The target is regulatory protein GemA from Eubacteriales.

Target sequence: MTSKQIQRIYKLGAVLNIVKNDDLHSLVYGLTGKTHVSQLDDSEFQAVERELVERVKISHLSPPPKRRKKCGSTRVTAGMTEGQQKKVWQLMYALAGRDQKPSSATVGVRLCGIIKRQFRMDVTAQQPFRWLNYRQGSQLIEILKGYNSSAERRTERENAQ

Starting binder: SFDFERRFRRAAATAETVEEFHRRANLILERGLAMVAAEPDVGRAERLGERLMGALFEAQRRFERRMRRRAQ

Computed backbone of the complex, before any changes:
């Protein structure tokens, strides 16, 4: 690893808004088994960079298509709490860790897909929670708990055989 | 030296729109990323990158909290 490679990873992580919530570290760990980006060899760096670049391309999804506000003030809904956001990421990475096969979709892309399906919102992996309110955040958490419970039951059936 | 932590906090406290905050935060971020790239030790570069990202997300959290209060 070089300092330019380190900078590249953090630049992409910032574009994806995933570094502070340990989501970047979880992605790196899931791809490489390493806990620090400075420990990556060149092939691991390339794998992490490819994943991050692909997530940036997919994060091109725009907010809801109704772009009507040109007023001087920004409309920011009462958002999800930091605790809700951390819980959502915890549940997403727990769900990804139960996959038997590598997914082509990143965890952030999967989250954006779930939000699109459940709330009919187009969001980016950079700020997937930007337009969700507290109640929707609670709903999202319960949905993800259900997904994790279903994945646990599947794993338990497979292990029992 | 460039004090990105102070600059991020100022952007979070004073930006009036989401677009203004992102524009100012991106400028601060690019300067901070230049510091990471210039750091000759990979371990120090990683720690600097962690600090930079932590400051960015803290600023974003503070900005979103302030905007949320104004919307109530």
């Amino acid at each position: 690893m070089t300092s330019k490679q380190i900078q590249r990873i953090y630049k992409l992580g910032a574009v994806l808004n995933i570094v502070k919530n340990d989501d970047l570290h979880s992605l790196v760990y899931g791809l490489t088994g390493k806990t620090h980006v400075s420990q990556l060899d060149d092939s691991e760096f390339q794998a992490v960079e490819r994943e991050l670049v692909e997530r940036v391309k997919i994060s091109h999804l725009s907010p809801p298509p109704k772009r009507r506000k040109k007023c001087g003030s920004t409309r920011v809904t009462a958002g999800m709490t930091e605790g809700q956001q951390k819980k959502v990421w915890q549940l997403m990475y727990a769900l990804a860790g139960r996959d038997q096969k590598p997914s082509s979709a990143t965890v952030g892309v999967r989250l954006c897909g779930i939000i699109k399906r459940q709330f009919r919102m187009d969001v980016t992996a950079q700020q997937p929670f930007r337009w969700l309110n507290y109640r929707q955040g609670s709903q999202l958490i319960e949905i993800l708990k259900g997904y994790n419970s279903s994945a646990e039951r599947r794993t338990e059936r497979e292990n029992a055989q | 030296s460039f004090d990105f932590e102070r600059r991020f906090r100022r952007a979070a406290a004073t930006a009036e729109t989401v677009e203004e905050f992102h524009r100012r935060a991106n400028l601060i971020l690019e300067r901070g990323l230049a510091m990471v790239a210039a750091e000759p030790d990979v371990g120090r570069a990683e720690r600097l990158g962690e600090r930079l990202m932590g400051a960015l997300f803290e600023a974003q959290r503070r900005f979103e909290r302030r905007m949320r209060r104004r919307a109530q």

All structures and binding outcomes described here are computed predictions, not experimental measurements.

The first candidate combines p.Leu29Phe, p.Glu30Ile and p.Leu33Ala in the binder's second helix, and it ranks far lower than the starting design. In the parent sequence, Leu29 rests on target Ala14, Glu30 grazes target Lys11, and Leu33 lies across target Gln7, Tyr10 and Lys11. The variant cannot be placed reliably on GemA. Alanine probably leaves a hollow and phenylalanine may crowd its neighbour, but their effects cannot be separated.

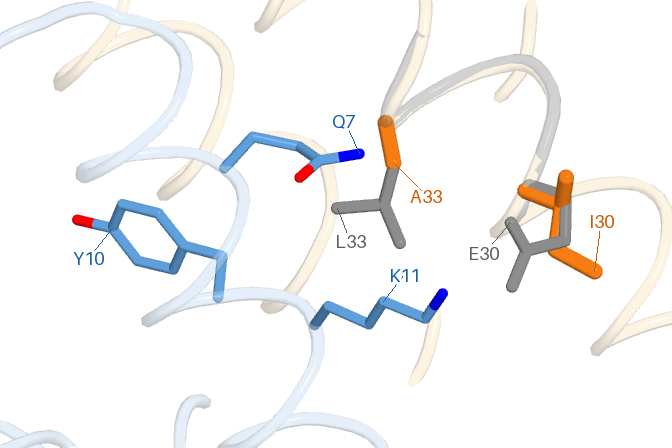
Substitutions p.Leu33Ala and p.Glu30Ile are overlaid on the parent pose near target Gln7, Tyr10 and Lys11, with old side chains gray, new ones orange and target residues blue. These views use one predicted model apiece and draw its polar contacts as dashes; the description keeps to bonds found in a majority of the models.

With p.Ala37Glu, p.Gly49Ala and p.Met53Tyr, the modelled interface deteriorates sharply. Binder Ala37, in the second helix, originally touches target Gln7, while in the third helix Gly49 skims target Tyr10 and Met53 covers target Tyr10 and Ala14. No convincing pose remains. Each substitution adds bulk against the same target helix, so crowding is plausible, though its source is unclear.

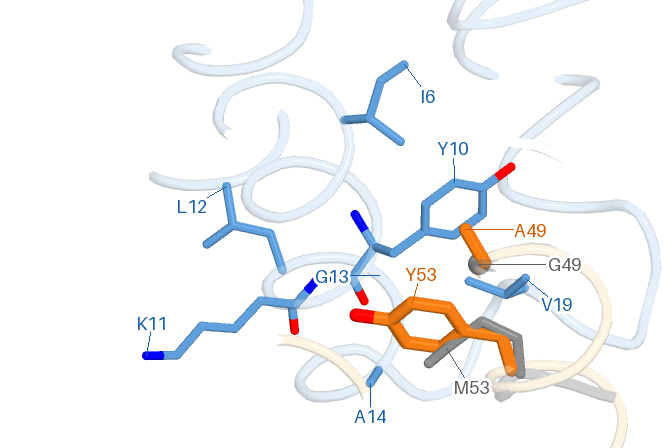
Substitutions p.Met53Tyr and p.Gly49Ala are overlaid on the parent pose beside target Ile6, Tyr10, Ala14 and Val19.

Introducing p.Glu58Ile leaves the ranking about where it was. Neither glutamate nor isoleucine at this third-helix position makes lasting contact with GemA, so the added hydrophobic surface seems to have nothing to bury itself against.

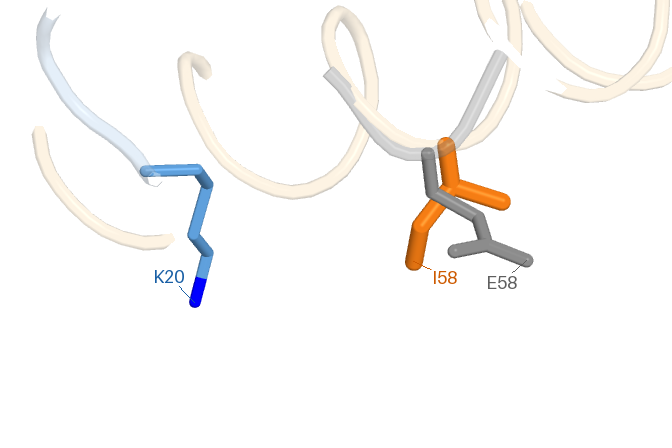
Substitution p.Glu58Ile is shown with target Lys20.

One residue earlier, p.Phe57Tyr gives an essentially equivalent predicted binder. The binder's Phe57 lies against Val19 and Lys20 in a target loop, whereas the tyrosine keeps only Lys20. The site appears to tolerate the hydroxyl without gaining from it in this pose.

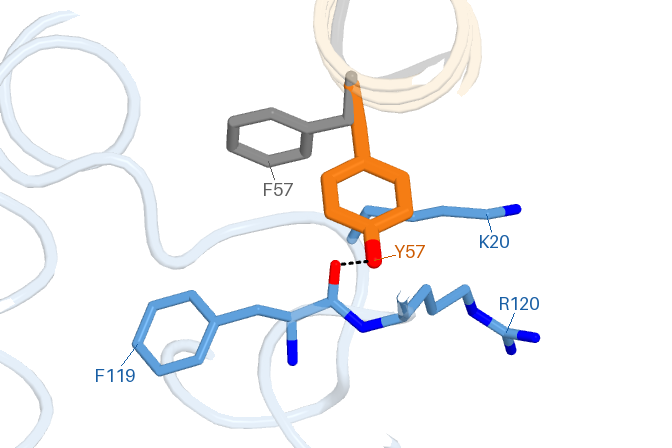
Substitution p.Phe57Tyr is shown near target Lys20, Phe119 and Arg120, with the old binder overlaid on the new pose.

The candidate carrying p.Glu58Met also ranks level with the parent sequence. Methionine is more flexible than isoleucine, yet it finds no steady partner on the target either, which suggests that binder position 58 contributes little to the interface.

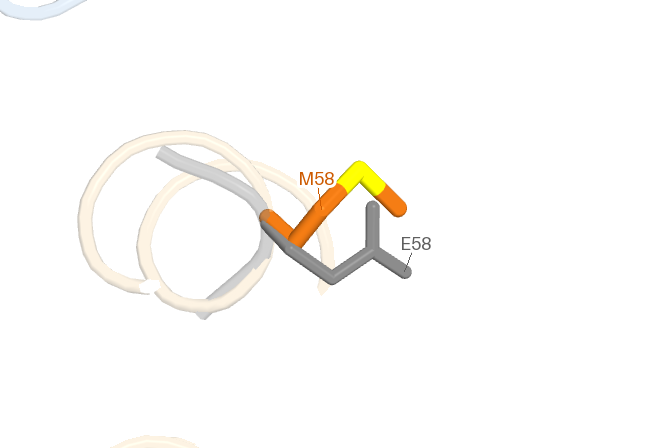
Substitution p.Glu58Met is shown with the old binder overlaid on the new pose and no target residue close enough to draw.

On its own, p.Ala37Asp is expected to make a much weaker binder. The small methyl group of binder Ala37 sits against target Gln7, and with aspartate there the complex has no dependable pose. A larger, charged group may be hard to fit and keep hydrated so close to the target helix. The same could apply to the glutamate tried earlier. The starting design remains the parent sequence.

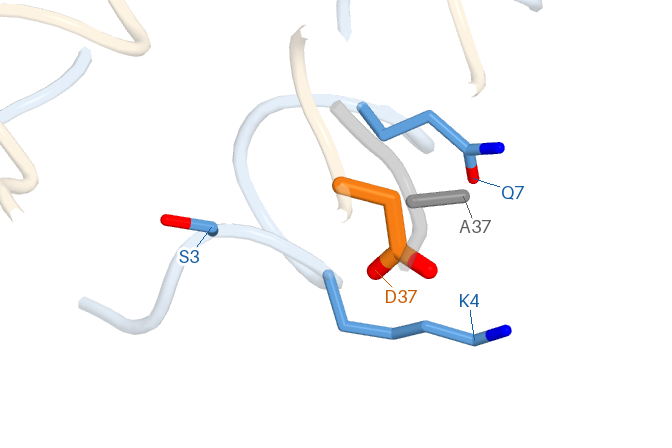
Substitution p.Ala37Asp is shown near target Ser3, Lys4 and Gln7.

Next come p.Ala37Gly, p.Met53Tyr and p.Glu64Gln, and the modelled interface improves. The binder shifts, with Gly37 only brushing target Ser3, Lys4 and Gln7. Tyr53 keeps the methionine's contacts with target Tyr10 and Ala14, hydrogen bonds to their backbones, and extends to Gly13, Val19 and Asn21. Further along the third helix, Gln64 bonds to the backbone of target Asp122, where the glutamate had no steady partner. Elsewhere, binder Glu46 gains a bond to the backbone of target Ser38, and binder Leu33 loses its packing against target Gln7.

Tyrosine's broad ring and polar tip make it an attractive explanation, but it has not been tested alone. Its success here does suggest that the earlier candidate containing it suffered from the accompanying changes. All three substitutions pass into the new parent sequence.

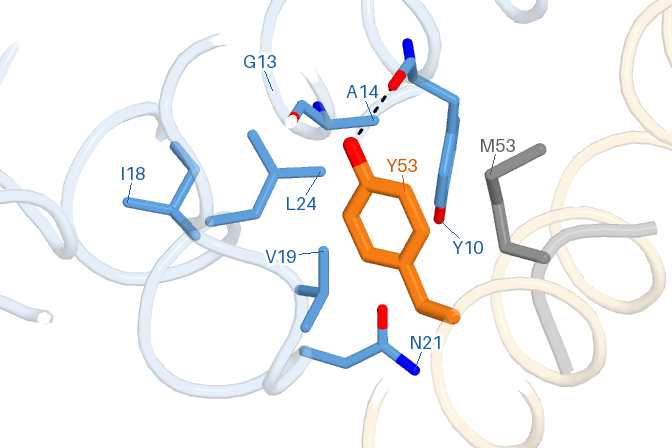
Substitution p.Met53Tyr is shown among target Tyr10, Gly13, Ala14, Val19 and Asn21.

Pairing p.Glu46Ile with p.Glu50Asn in the third helix yields a far poorer predicted binder. The parent's Glu46 nestles against target His36, Val37 and Ser38, hydrogen bonding to the backbone of the latter two and to the serine side chain. Its Glu50 contacts and bonds with target Asn21 and His25. The variant has no trustworthy pose. Isoleucine cannot accept those hydrogen bonds, and asparagine is shorter than glutamate and uncharged, so either could be responsible.

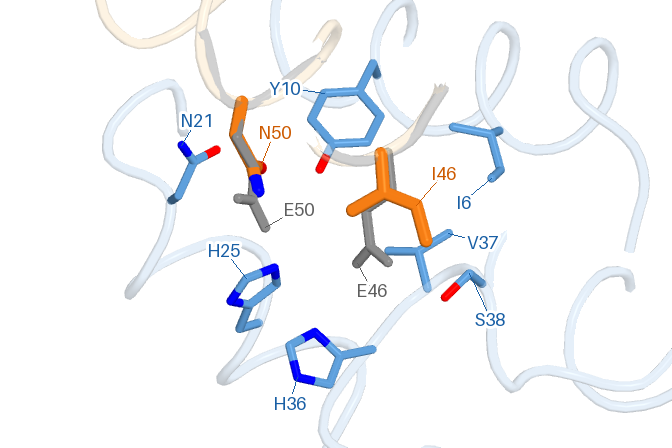
Substitutions p.Glu46Ile and p.Glu50Asn are overlaid on the parent pose near target Asn21, His25, His36, Val37 and Ser38.

A candidate with p.Glu39Lys and p.Gly49Asp ranks far below the parent sequence. Glu39, in the loop between the binder's second and third helices, bonds to target Ser3 through its backbone, and binder Gly49 just meets target Tyr10. The variant's placement is uncertain. Lysine could in principle keep a backbone bond, so I suspect the aspartate pressed toward the tyrosine ring, although the loop's charge reversal may also matter.

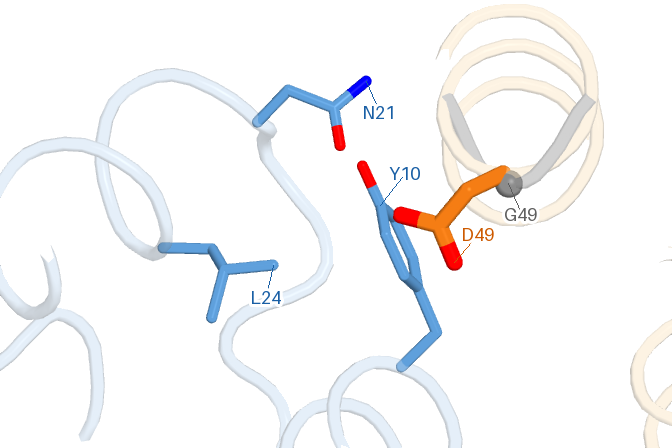
Substitution p.Gly49Asp is overlaid on the parent pose near target Tyr10, Asn21 and Leu24.

When p.Glu19Tyr, p.Glu46Val and p.Tyr53Arg are made together, predicted binding weakens greatly. Binder Glu19, in the second helix, has no stable target contact to lose. Valine at 46, however, removes the carboxylate that engages target Val37 and Ser38, and arginine at 53 replaces the ring lying over target Tyr10, Gly13 and Ala14 with a flexible cation. Either change might explain why no credible pose emerges.

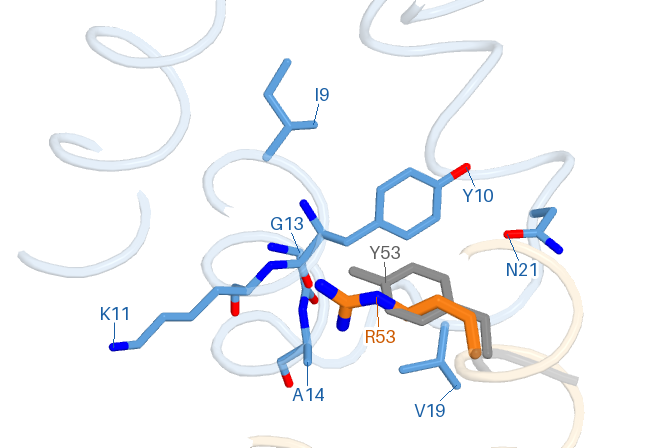
Substitution p.Tyr53Arg is overlaid on the parent pose beside target Tyr10, Gly13, Ala14 and Val19.

The single substitution p.Glu46Arg ranks much lower too. The binder's glutamate bonds to target Val37 and Ser38 at the start of a helix, where exposed backbone NH groups generally welcome a negative charge. Arginine is longer, positive and a hydrogen-bond donor, and it leaves the pose unresolved. A need for an acceptor here would also account for the isoleucine and valine candidates.

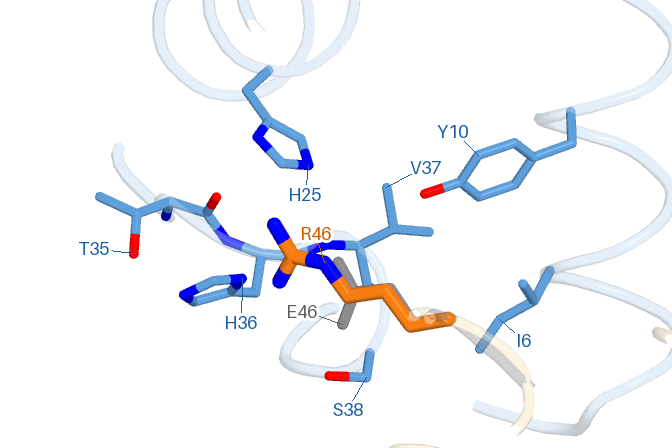
Substitution p.Glu46Arg is overlaid on the parent pose near target His25, His36, Val37 and Ser38.

With p.Gly49Leu alone, the design is expected to bind much more weakly. Binder Gly49 makes only glancing contact with target Tyr10, yet leucine leaves no well-defined complex. Glycine probably provides clearance for the target's ring, a reading consistent with the candidates that carried alanine or aspartate here. A lightly contacting position need not have room to spare.

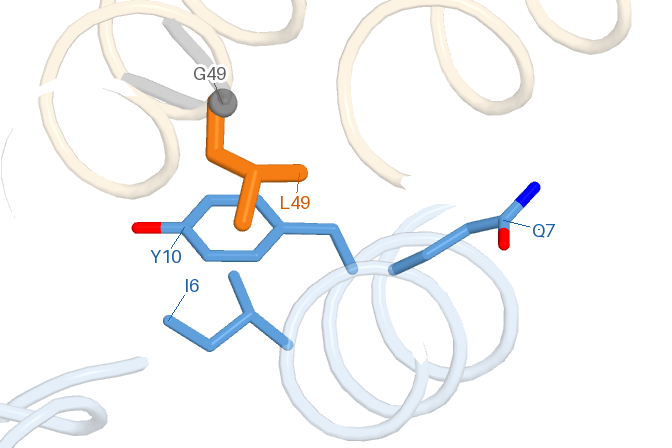
Substitution p.Gly49Leu is overlaid on the parent pose near target Ile6, Gln7 and Tyr10.

Combining p.Glu19Gln, p.Glu39Gln and p.Asp41Gly produces a considerably poorer predicted binder. Binder position 19 still has no steady partner. In the binder's loop, Gln39 preserves the backbone bond to target Ser3, and Gly41 adds one where aspartate only grazed that serine. Binder Leu56 does lose its contact with target Val19, but these modest changes hardly explain so large a drop. A looser loop or the loss of negative charge may contribute.

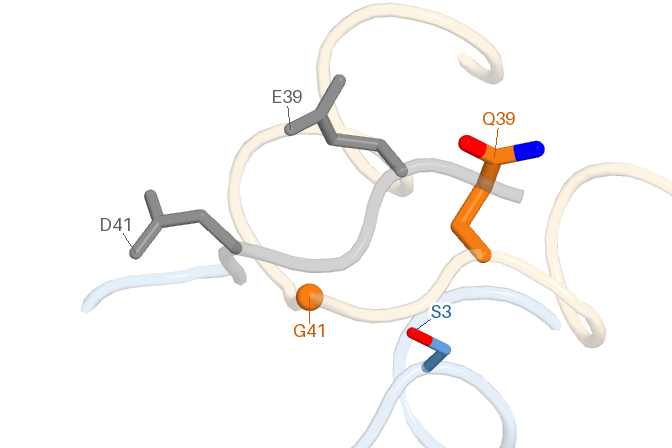
Substitutions p.Glu39Gln and p.Asp41Gly are shown beside target Ser3.

The modelled interface deteriorates severely with p.Ala34Tyr, p.Glu50Gly and p.Arg68His. In the parent sequence, Ala34 of the second helix lightly meets target Gln7, Glu50 bonds to target Asn21 and His25, and Arg68, late in the third helix, has no consistent contact. The variant finds no reliable pose. Glycine removes the carboxylate facing target His25 and may loosen the binder's helix, while tyrosine could be too large at 34. Neither explanation is isolated.

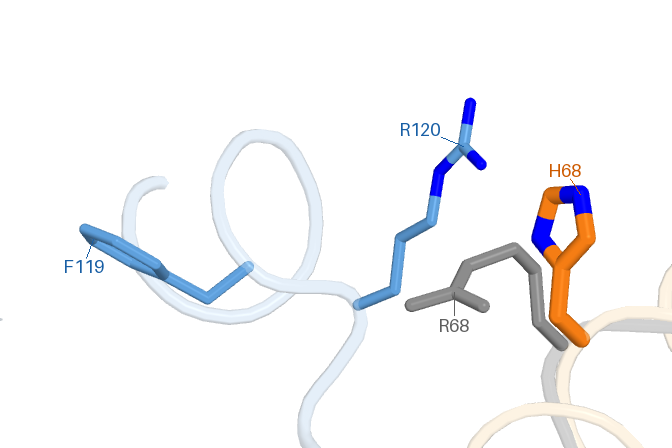
Substitution p.Arg68His is overlaid on the parent pose near target Phe119 and Arg120.

The substitution p.Phe57Tyr returns, now in the Gly37, Tyr53 and Gln64 background, and it ranks higher. Here binder Phe57 reaches only target Val19, while tyrosine spans both Val19 and Lys20. Previously the same substitution gave up Val19 and made no real difference, so the shifted pose seems to let the longer side chain cover more of the target loop. Tyr57 joins the parent sequence.

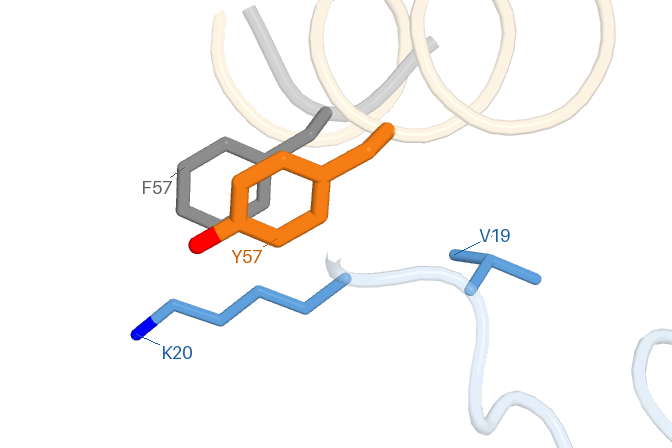
Substitution p.Phe57Tyr is shown against target Val19 and Lys20.

Together, p.Val42Pro and p.Glu50Asp are expected to give a stronger binder. At the start of the binder's third helix, Val42 rests on target Thr2 and Ser38, whereas proline only skims Met1, Ser3, Ile6 and Ser38. Binder Asp50 keeps the glutamate's packing and hydrogen bond with target His25 and adds a bond to target Tyr10. The pose shifts again, and binder Glu46 gains contact with target His25 and a bond from its own backbone to target Tyr10.

Proline often suits a helix's first turn, and a shorter acid may seat the helix more closely while retaining the charge that asparagine and glycine lacked. The credit belongs to the pair, and both are kept.

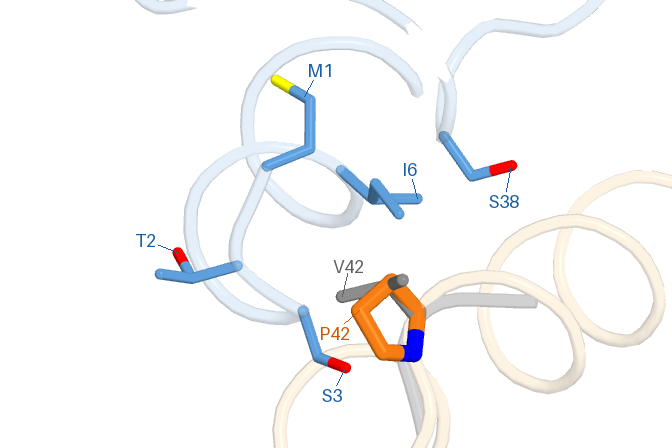
Substitution p.Val42Pro is shown near target Met1, Thr2, Ser3, Ile6 and Ser38.

This candidate is the best of the run, ranking far above the starting design with a confidently modelled interface. It carries p.Ala37Gly, p.Val42Pro, p.Glu50Asp, p.Met53Tyr, p.Phe57Tyr and p.Glu64Gln.

Final binder: SFDFERRFRRAAATAETVEEFHRRANLILERGLAMVGAEPDPGRAERLGDRLYGALYEAQRRFQRRMRRRAQ

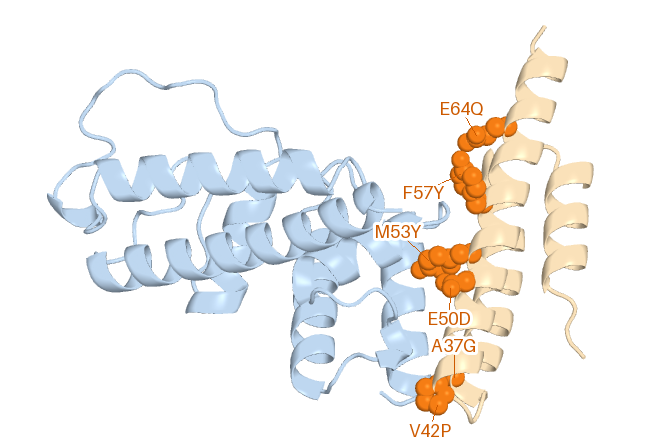
The complete final complex has the target in pale blue, the binder in pale orange and side chains that differ from the start as orange spheres.

Against GemA, the predictions favor a binder that fits closely around target Tyr10. The binder's Leu29, Leu33, Val36 and Ala45 provide nonpolar cover along the target helix from Ser3 to Ala14, and its loop backbone at 39 bonds to target Ser3. Acids supply the polar anchors, with binder Glu46 at target Val37 and Ser38, and binder Asp50, accompanied by Pro42, at target Tyr10 and His25. Aromatic residues suit binder positions 53 and 57, where Tyr53 combines packing with bonds to the target backbone and Tyr57 covers target Val19 and Lys20. Binder Gln60 adds a hydrogen bond to target Asn17.

The predictions also favor keeping binder position 37 small and uncharged and position 49 as glycine. They argue against replacing Glu46 and, less directly, against shrinking Leu33, removing the acid at 50, putting arginine at 53 or stripping the loop of its acids. Added hydrophobicity at binder position 58, which makes no steady contact, brings no predicted benefit.